Designing a minibinder for a Bacillus salacetis protein

The target is a nucleotidyltransferase domain-containing protein from Bacillus salacetis, possibly just one domain of it.

Target sequence: MRRDEKKAKITGTCFNCPTNKGSRSTSKRRKRTLLLKEKANTLLYRFTNWTETQDSILAAAVVGSFARGDYHEGSDVDLVIITTDKKAVMRAVFSDFVYETIIRFQIEEWGPYLSSLRIVYDNGLEVEFGVTTVDWVKEPLDSGTKNVVKDGFRSLLDKEGLFGEINQFLEEK

The starting binder, 83 residues: MRRRFGGFLRFRVVVDVREMIREFGAGRVREVVDDIIDIVSDAYERYLELQEREGIYISDEDFLRSLARSLRRLRRRFLRERR

Predicted starting complex, target first:
């Protein structure tokens, strides 16, 4: 590992703790994938409605496998939130956004403009809430932004048309 | 000043909410989590600002040690207030 990733522990958690692995076999795996789809759809519906109520949230999207539609059992939901107040949104995702009971979370810092709150809910769904600012979509698009959206992108909310450059980039490739 | 892709310190803070409830009580979880988010965000923002704008180097290990100390201080404060 390079010097650019470290882990810290507080309050009964551990550094570099392995994630629990689920049991898998045959037709139970297919049933759990259908339940995953239903769990994620409920999450996305509630999340989209919630973001509409938050004045500081300017835009939101799903990225990755749930934007592509090729998710599997164990896939997490990856979200991006563009906000005027990153700390307030990170607090509100934990305390104000209503979904299932939170059993574990991680704060991940990825440099100057994107922070993640990764949450595991008691229904087994794992969600990454990537919280960032308009710098994420500034013109010209950063290579990091391009790499993420090339791997799947679907707008959930765009109060100010901030995804215009992303949409143009994706049409041109 | 010099910038590189992948040159930023990346780190994570892992929190088990069920253990937090056992330690502080369910009624304090929101307040503790808000403070954790604030401490981590403010410390990282200041660390980046010192390097980028003021040219002051703080090693990754010193930053993380300082952050851990701040979080332990937070934990002790909430344990005292639980009484």
């Amino acid at each position: 590992m390079r010097r650019d990733e470290k882990k810290a522990k507080i309050t009964g958690t551990c550094f570099n703790c392995p994630t629990n692995k689920g049991s898998r076999s045959t037709s139970k795996r297919r049933k759990r994938t259908l339940l995953l789809k239903e769990k994620a759809n409920t999450l996305l519906y509630r999340f989209t409605n919630w973001t509409e109520t938050q004045d500081s949230i300017l835009a939101a999207a799903v990225v990755g496998s749930f934007a592509r539609g090729d998710y599997h059992e164990g896939s997490d939901v990856d979200l991006v939130i563009i906000t005027t107040d990153k700390k307030a949104v990170m607090r509100a995702v934990f305390s104000d956004f209503v979904y299932e009971t939170i059993i574990r979370f991680q704060i991940e810092e990825w440099g100057p403009y994107l922070s993640s709150l990764r949450i595991v809910y008691d229904n087994g769904l794992e969600v990454e809430f990537g919280v960032t600012t308009v710098d994420w979509v500034k013109e010209p698009l950063d290579s990091g932004t391009k790499n993420v959206v090339k791997d799947g992108f679907r707008s959930l909310l765009d109060k100010e048309g901030l995804f215009g450059e992303i949409n143009q980039f994706l049409e041109e490739k | 000043m010099r910038r590189r892709f992948g040159g930023f310190l990346r780190f994570r803070v892992v929190v088990d909410v069920r253990e937090m409830i056992r330690e502080f009580g369910a009624g304090r979880v929101r307040e503790v989590v808000d403070d954790i988010i604030d401490i981590v965000s403010d410390a990282y923002e200041r660390y980046l600002e010192l390097q980028e704008r003021e040219g002051i180097y703080i090693s990754d290990e010193d930053f993380l040690r300082s952050l851990a100390r701040s979080l332990r201080r937070l934990r002790r404060r909430f344990l005292r207030e639980r009484r």

The site centers on a target strand running from Ile103 to Glu109, the loop after it, and a helix carrying Lys87, Arg91 and Phe94. The binder's strand pairs with the target's, and its second helix lies alongside. All structures and outcomes here come from computation, not experiment. Each candidate is built on, and compared with, the best design so far, called the template.

1. Does Y44F/D60N retain, exceed or fall short of the template's binding? Result: It is predicted to retain it. In the binder's second helix, Phe44 still rests on target Glu109 and Gly111, so the tyrosine's hydrogen bond to the Gly111 backbone appears dispensable. Position 60, in the third helix, makes no lasting contact either way. The template stays.

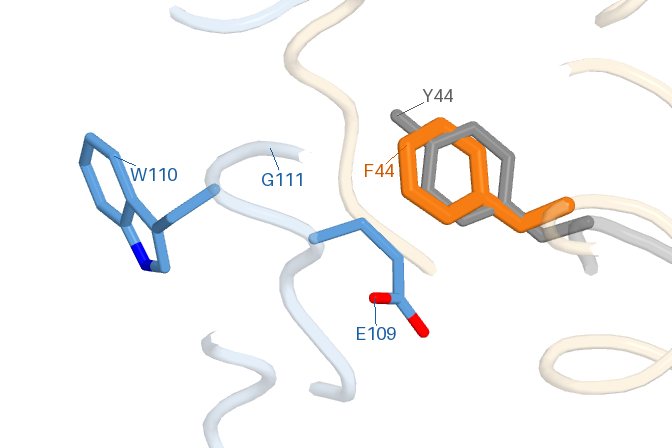
Y44F beside target Glu109, Trp110 and Gly111, with the old side chain gray, the new one orange and the target's residues blue. Dashes in these pictures mark polar contacts in a single prediction; the text goes by what most predictions agree on, which may be fewer bonds.

2. Would V15G/D34F bind the target better or worse than the template? Result: Better; predicted binding improves. Gly15, in the binder's strand, gives up valine's packing on target Phe105 but keeps the backbone hydrogen bond. In the second helix, Phe34 lies against target Arg91, as aspartate did, and also reaches Ser95. The pose shifts, bringing binder Phe5 onto target Val80, Trp110 and Leu114. Added nonpolar contact may help, though neither edit can be credited alone. This becomes the template.

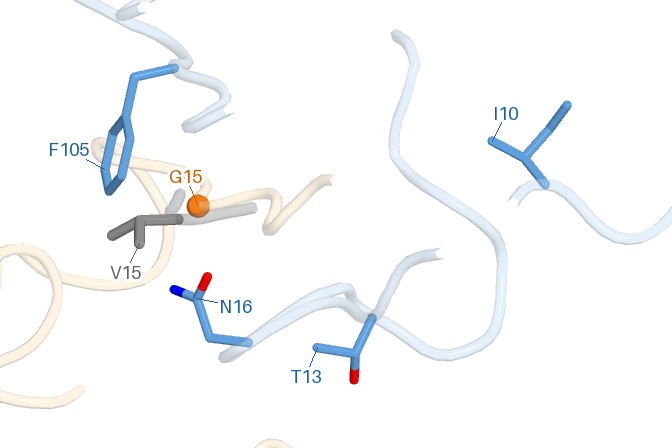
V15G near target Ile10, Thr13, Asn16 and Phe105.

3. Could V13A/S41Y give the target a stronger partner? Result: No, a much weaker one is predicted. Binder Ala13 keeps its strand pairing with target Ile107 but loses valine's contact with Thr13. Tyr41, in the second helix, touches target Lys86 as well as Lys87. The pose moves, breaking backbone bonds to the target's Thr13–Asn16 stretch. Lost packing or added bulk could be responsible.

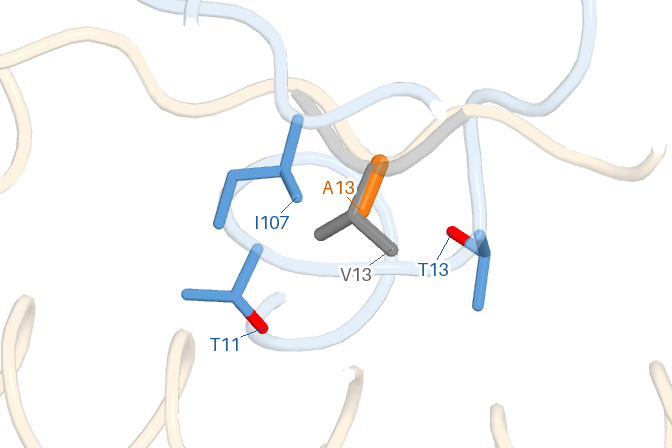
V13A with target Thr11, Thr13 and Ile107.

4. Does E19F/E23I match, beat or trail the template? Result: It trails far behind in predicted binding. These glutamates in the binder's first helix met target Pro18 and, faintly, Asn16. Neither hydrophobic replacement finds a steady partner, and the shifted strand loses bonds to target Thr13 and Phe15. This edge may be too exposed to reward greasy side chains.

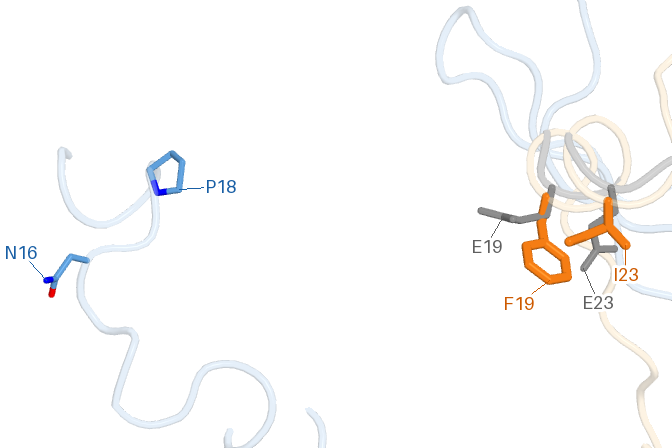
E19F/E23I near target Asn16 and Pro18.

5. Is E19Y/I37T a better or worse binder to order? Result: Worse; predicted binding drops sharply. Binder Tyr19 loses touch with target Pro18. In the second helix, Ile37 nestled among target Met90, Arg91 and Ile107, whereas the smaller, polar threonine only grazes Ile107. That plausibly underfills a hydrophobic patch, but the shifted pose and the ring at 19 cloud the cause.

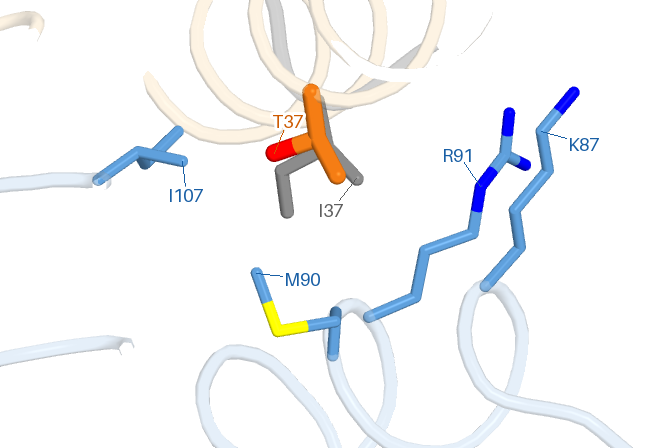
I37T among target Lys87, Met90, Arg91 and Ile107.

6. Does V17E/F24M make a stronger partner than the template? Result: No, a far weaker one in the model. Val17, opening the binder's first helix, sat against target Phe94, Ile102, Ile103 and Phe105. Glutamate keeps only the Ile102 contact and the backbone bond to Ile103, probably because a charge suits this oily cluster poorly. Further along, Met24 loses phenylalanine's contact with target Phe15.

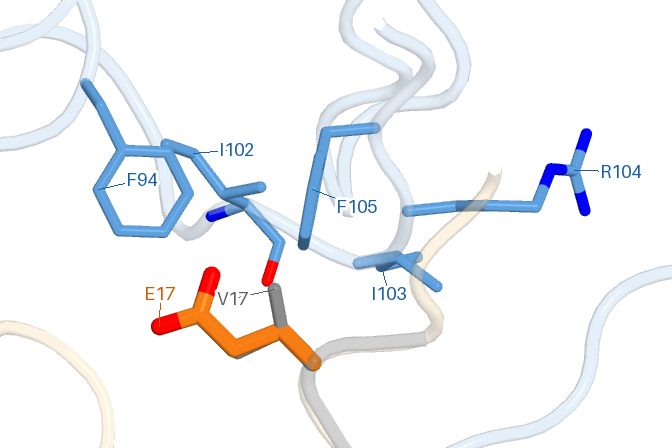
V17E facing target Phe94, Ile102, Ile103 and Phe105.

7. Does F11L/Y44F retain, exceed or fall short of the template's binding? Result: It retains it, as modelled. Leu11, in the binder's strand, preserves the packing and backbone bond with target Glu109 and adds contact with Ile10. Binder Phe44 lies on target Glu109 and Gly111. Position 11 evidently needs no aromatic ring. The template stays.

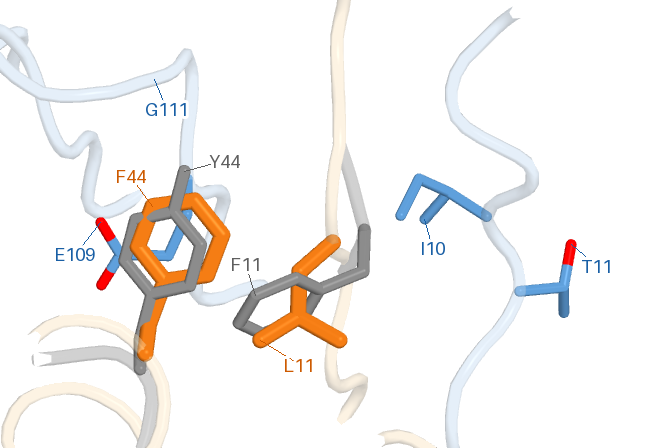
F11L/Y44F with target Ile10, Thr11, Glu109 and Gly111.

8. Would D16N/R75Q bind better or worse? Result: Worse; computed binding drops. At the end of the binder's strand, Asp16 had a backbone hydrogen bond to target Asn16; the asparagine merely brushes target Thr13, Ile103 and Arg104. In the third helix, Gln75 loses arginine's contact with target Phe15. Both edits remove a charge and the pose shifts, leaving the cause unresolved.

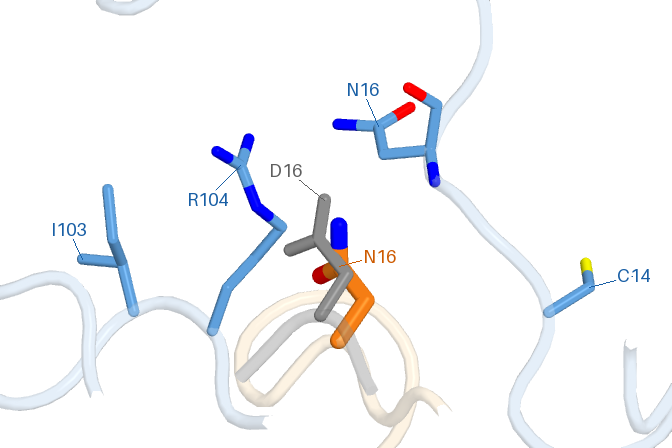
D16N near target Cys14, Asn16, Ile103 and Arg104.

9. Could S41E/E61R give the target a stronger partner? Result: No, an equivalent one is predicted. Binder Glu41 keeps contact with target Lys87, reaches Met90 and hydrogen-bonds to Ser115, gains perhaps offset by the like charge of nearby Glu109. Arg61, in the third helix, skims target Asp4. Bonds to target Thr13, Phe15 and Asn16 break here too, so their loss alone cannot explain the earlier drops. The template stays.

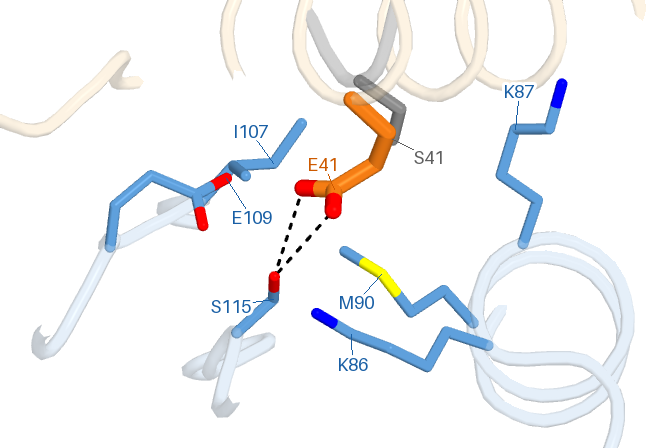
S41E with target Lys87, Met90, Glu109 and Ser115.

10. Does R12D/L48A match, beat or trail the template? Result: It trails badly in prediction, with no reliable bound arrangement. Arg12, in the binder's strand, formed a salt bridge with target Glu108 and a hydrogen bond with Gln106. Aspartate would be expected to repel Glu108. Leu48, in the second helix, only grazed target Pro112, making position 12 the likelier cause.

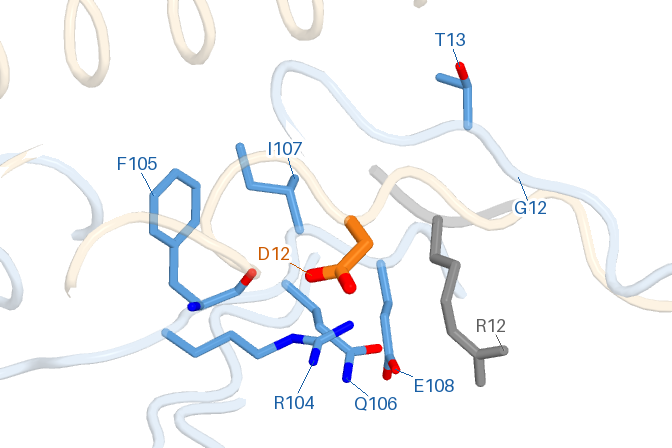
R12D laid onto the template's pose, near target Gln106 and Glu108.

11. Is R12F/F34Y a better or worse binder to order? Result: Worse; predicted binding falls steeply. Binder Phe12 touches target Cys14 but forfeits arginine's bonds to Gln106 and Glu108. Binder Tyr34 keeps its packing on target Arg91 and Ser95 and adds a hydrogen bond to Ser95. Both replacements of Arg12 thus accompany large losses, suggesting that its length and positive charge matter.

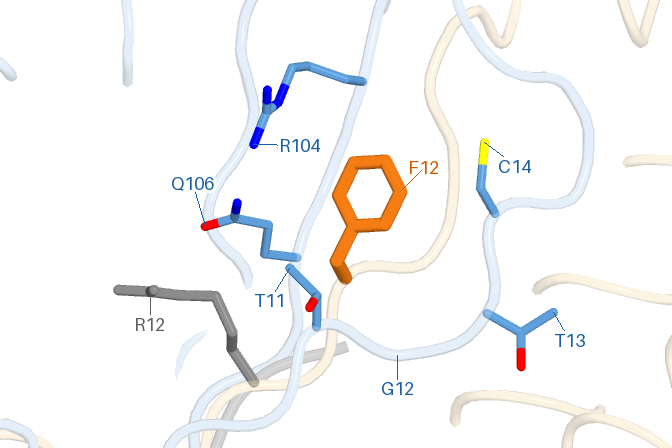
R12F near target Thr13, Cys14 and Gln106, with the old binder laid onto the new pose.

12. Does F5R/V40T make a stronger partner than the template? Result: No, a comparable one in the model. Phe5, in the binder's opening loop, packed on a patch including target Val80, Trp110 and Leu114; arginine holds none of it. In the second helix, Thr40 loosens valine's contact with target Ile107. As the pose shifts, binder Phe8 settles on target Gly111 and Pro112, which may compensate. The template stays.

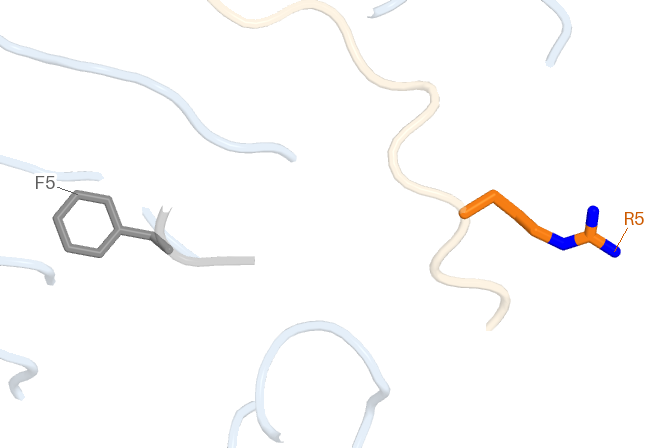
F5R with the old binder laid onto the new pose, and no target residue close enough to draw.

13. Does R10Q/I36M retain, exceed or fall short of the template's binding? Result: It is predicted to exceed it. Just before the binder's strand, Gln10 trades arginine's contacts with target Glu109 for packing on Trp110 and a hydrogen bond to its backbone. In the second helix, Met36 meets target Phe105, where isoleucine met Phe15. In the shifted pose, binder Phe8 and Leu48 press on target Pro112. A polar amide and a flexible nonpolar chain plausibly suit these spots, though their contributions are inseparable. This becomes the template.

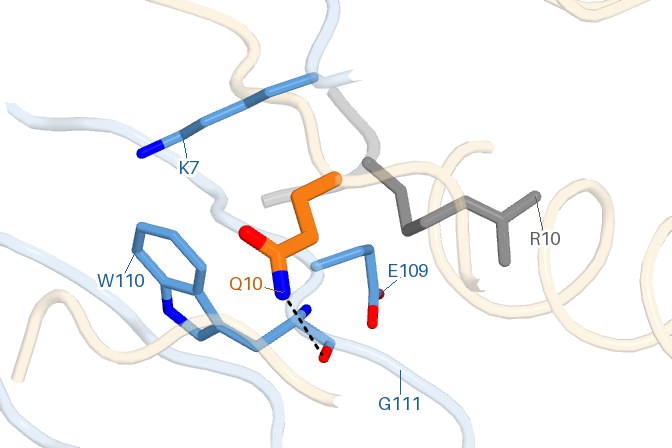
R10Q beside target Lys7, Glu109, Trp110 and Gly111.

14. Would R3Y/L67Y bind better or worse? Result: Worse; computed binding drops sharply. In the opening loop, binder Tyr3 lands on target Gly144, where arginine skimmed Trp110 and Val148. In the third helix, Tyr67 loses leucine's contact with target Ile10. The rings may force the accompanying shift, which costs binder Gln10 its bond to target Trp110 and binder Val17 its contact with target Phe94.

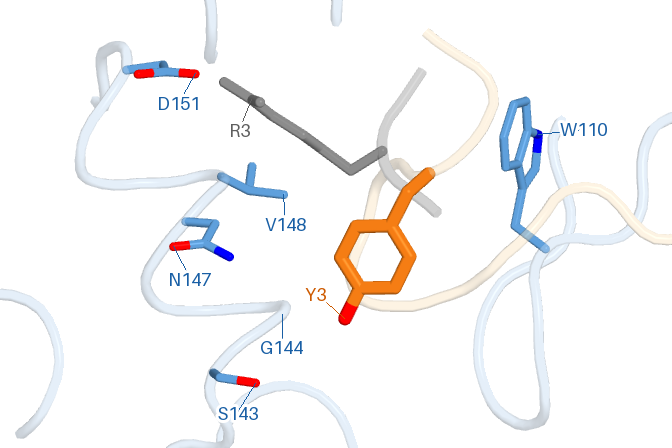
R3Y near target Trp110, Gly144 and Val148.

15. Could R18L/M20I give the target a stronger partner? Result: No, a much weaker one is predicted. In the binder's first helix, position 18 still grazes target Ile103 and position 20 still packs on target Phe105, so local contacts do not explain it. Elsewhere, the pose shifts, pulling binder Gln10 and Phe8 off target Trp110 and Pro112.

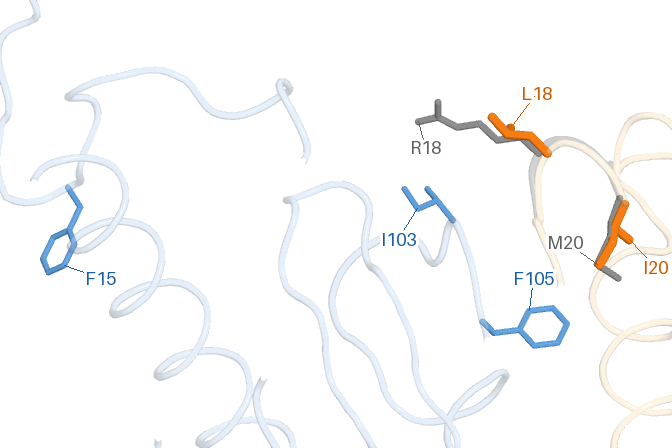
R18L/M20I with target Phe15, Ile103 and Phe105.

16. Does M1H/L71R match, beat or trail the template? Result: It trails far behind, as modelled. Binder Met1 tucked against target Val80, Leu114, Glu128 and Val148, with backbone bonds to Asp78 and Glu128. The more polar histidine keeps none of this, a plausible cause. In the third helix, Arg71 gains a bond to target Asp4's backbone, while binder Gln10 again leaves target Trp110.

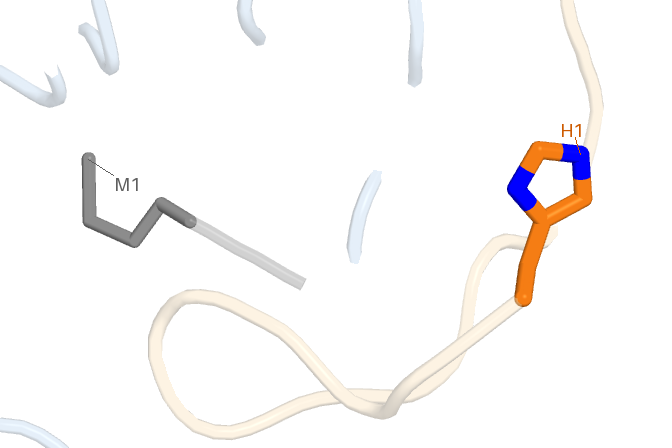
M1H with the old binder laid onto the new pose, and no target residue near enough to show.

17. Is G6N/R30Q a better or worse binder to order? Result: Neither; predicted binding is about the same. Position 6, in the binder's opening loop, stays clear of the target. Gln30, in the second helix, rests on target Ser95 as arginine did, so the charge seems unnecessary. The template stays.

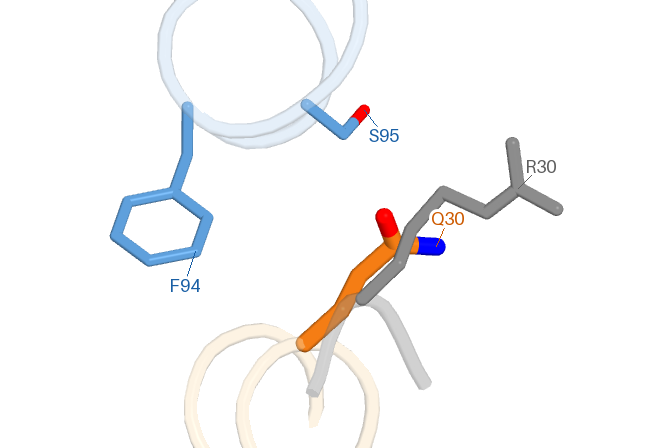
R30Q beside target Phe94 and Ser95.

18. Does F24Y/R30L make a stronger partner than the template? Result: No, a far weaker one is predicted, and the model cannot place it with confidence. Binder Phe24 has no lasting target contact in this template, and binder Arg30 touches target Ser95. Position 30 may prefer a polar side chain, or Tyr24 may disturb the binder's fold; the contacts cannot say.

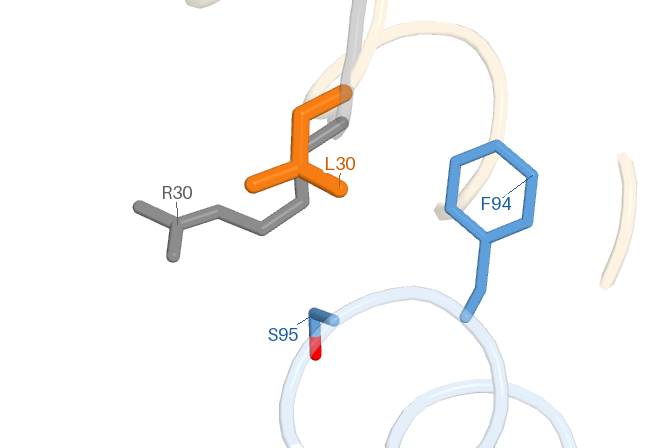
R30L near target Phe94 and Ser95.

The best design is candidate 13, carrying R10Q/V15G/D34F/I36M. It is predicted to bind better than the start, with a confidently modelled interface.

Final sequence: MRRRFGGFLQFRVVGDVREMIREFGAGRVREVVFDMIDIVSDAYERYLELQEREGIYISDEDFLRSLARSLRRLRRRFLRERR

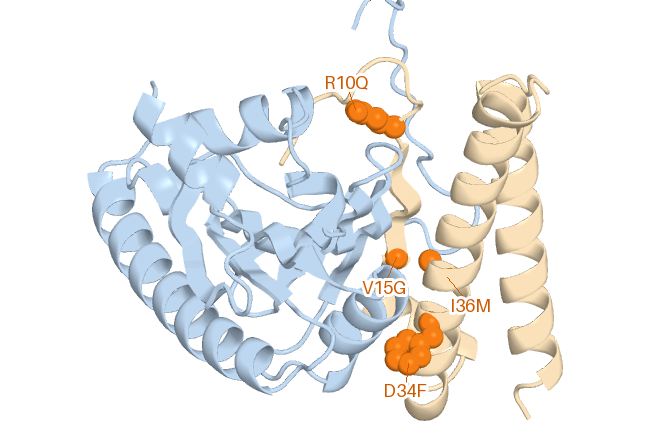
The whole final complex, with the target pale blue, the binder pale orange and side chains that differ from the start as orange spheres.

What does this target want from a binder? With edits made in pairs, each preference is an inference. The predictions favor a strand whose backbone pairs with target Ile103, Phe105, Ile107 and Glu109, with binder Arg12 reaching target Gln106 and Glu108. They favor nonpolar side chains at binder positions 17, 20, 33, 36 and 37, covering target Met90, Phe94, Phe105 and Ile107, and binder Phe34 over target Arg91, paired with Gly15 in the strand. Binder Asp38 and Asp42, never edited, supply salt bridges to target Arg91 and Lys87. At the other end, the favored design sets binder Gln10 on target Trp110 and binder Met1 against target Val80 and Leu114.

Binder positions 11 and 44 tolerate leucine and phenylalanine respectively, and position 30 accepts glutamine. The predictions argue against replacing Arg12, putting a charge at 17, shrinking Ile37 to a polar residue, or adding aromatic rings at 19.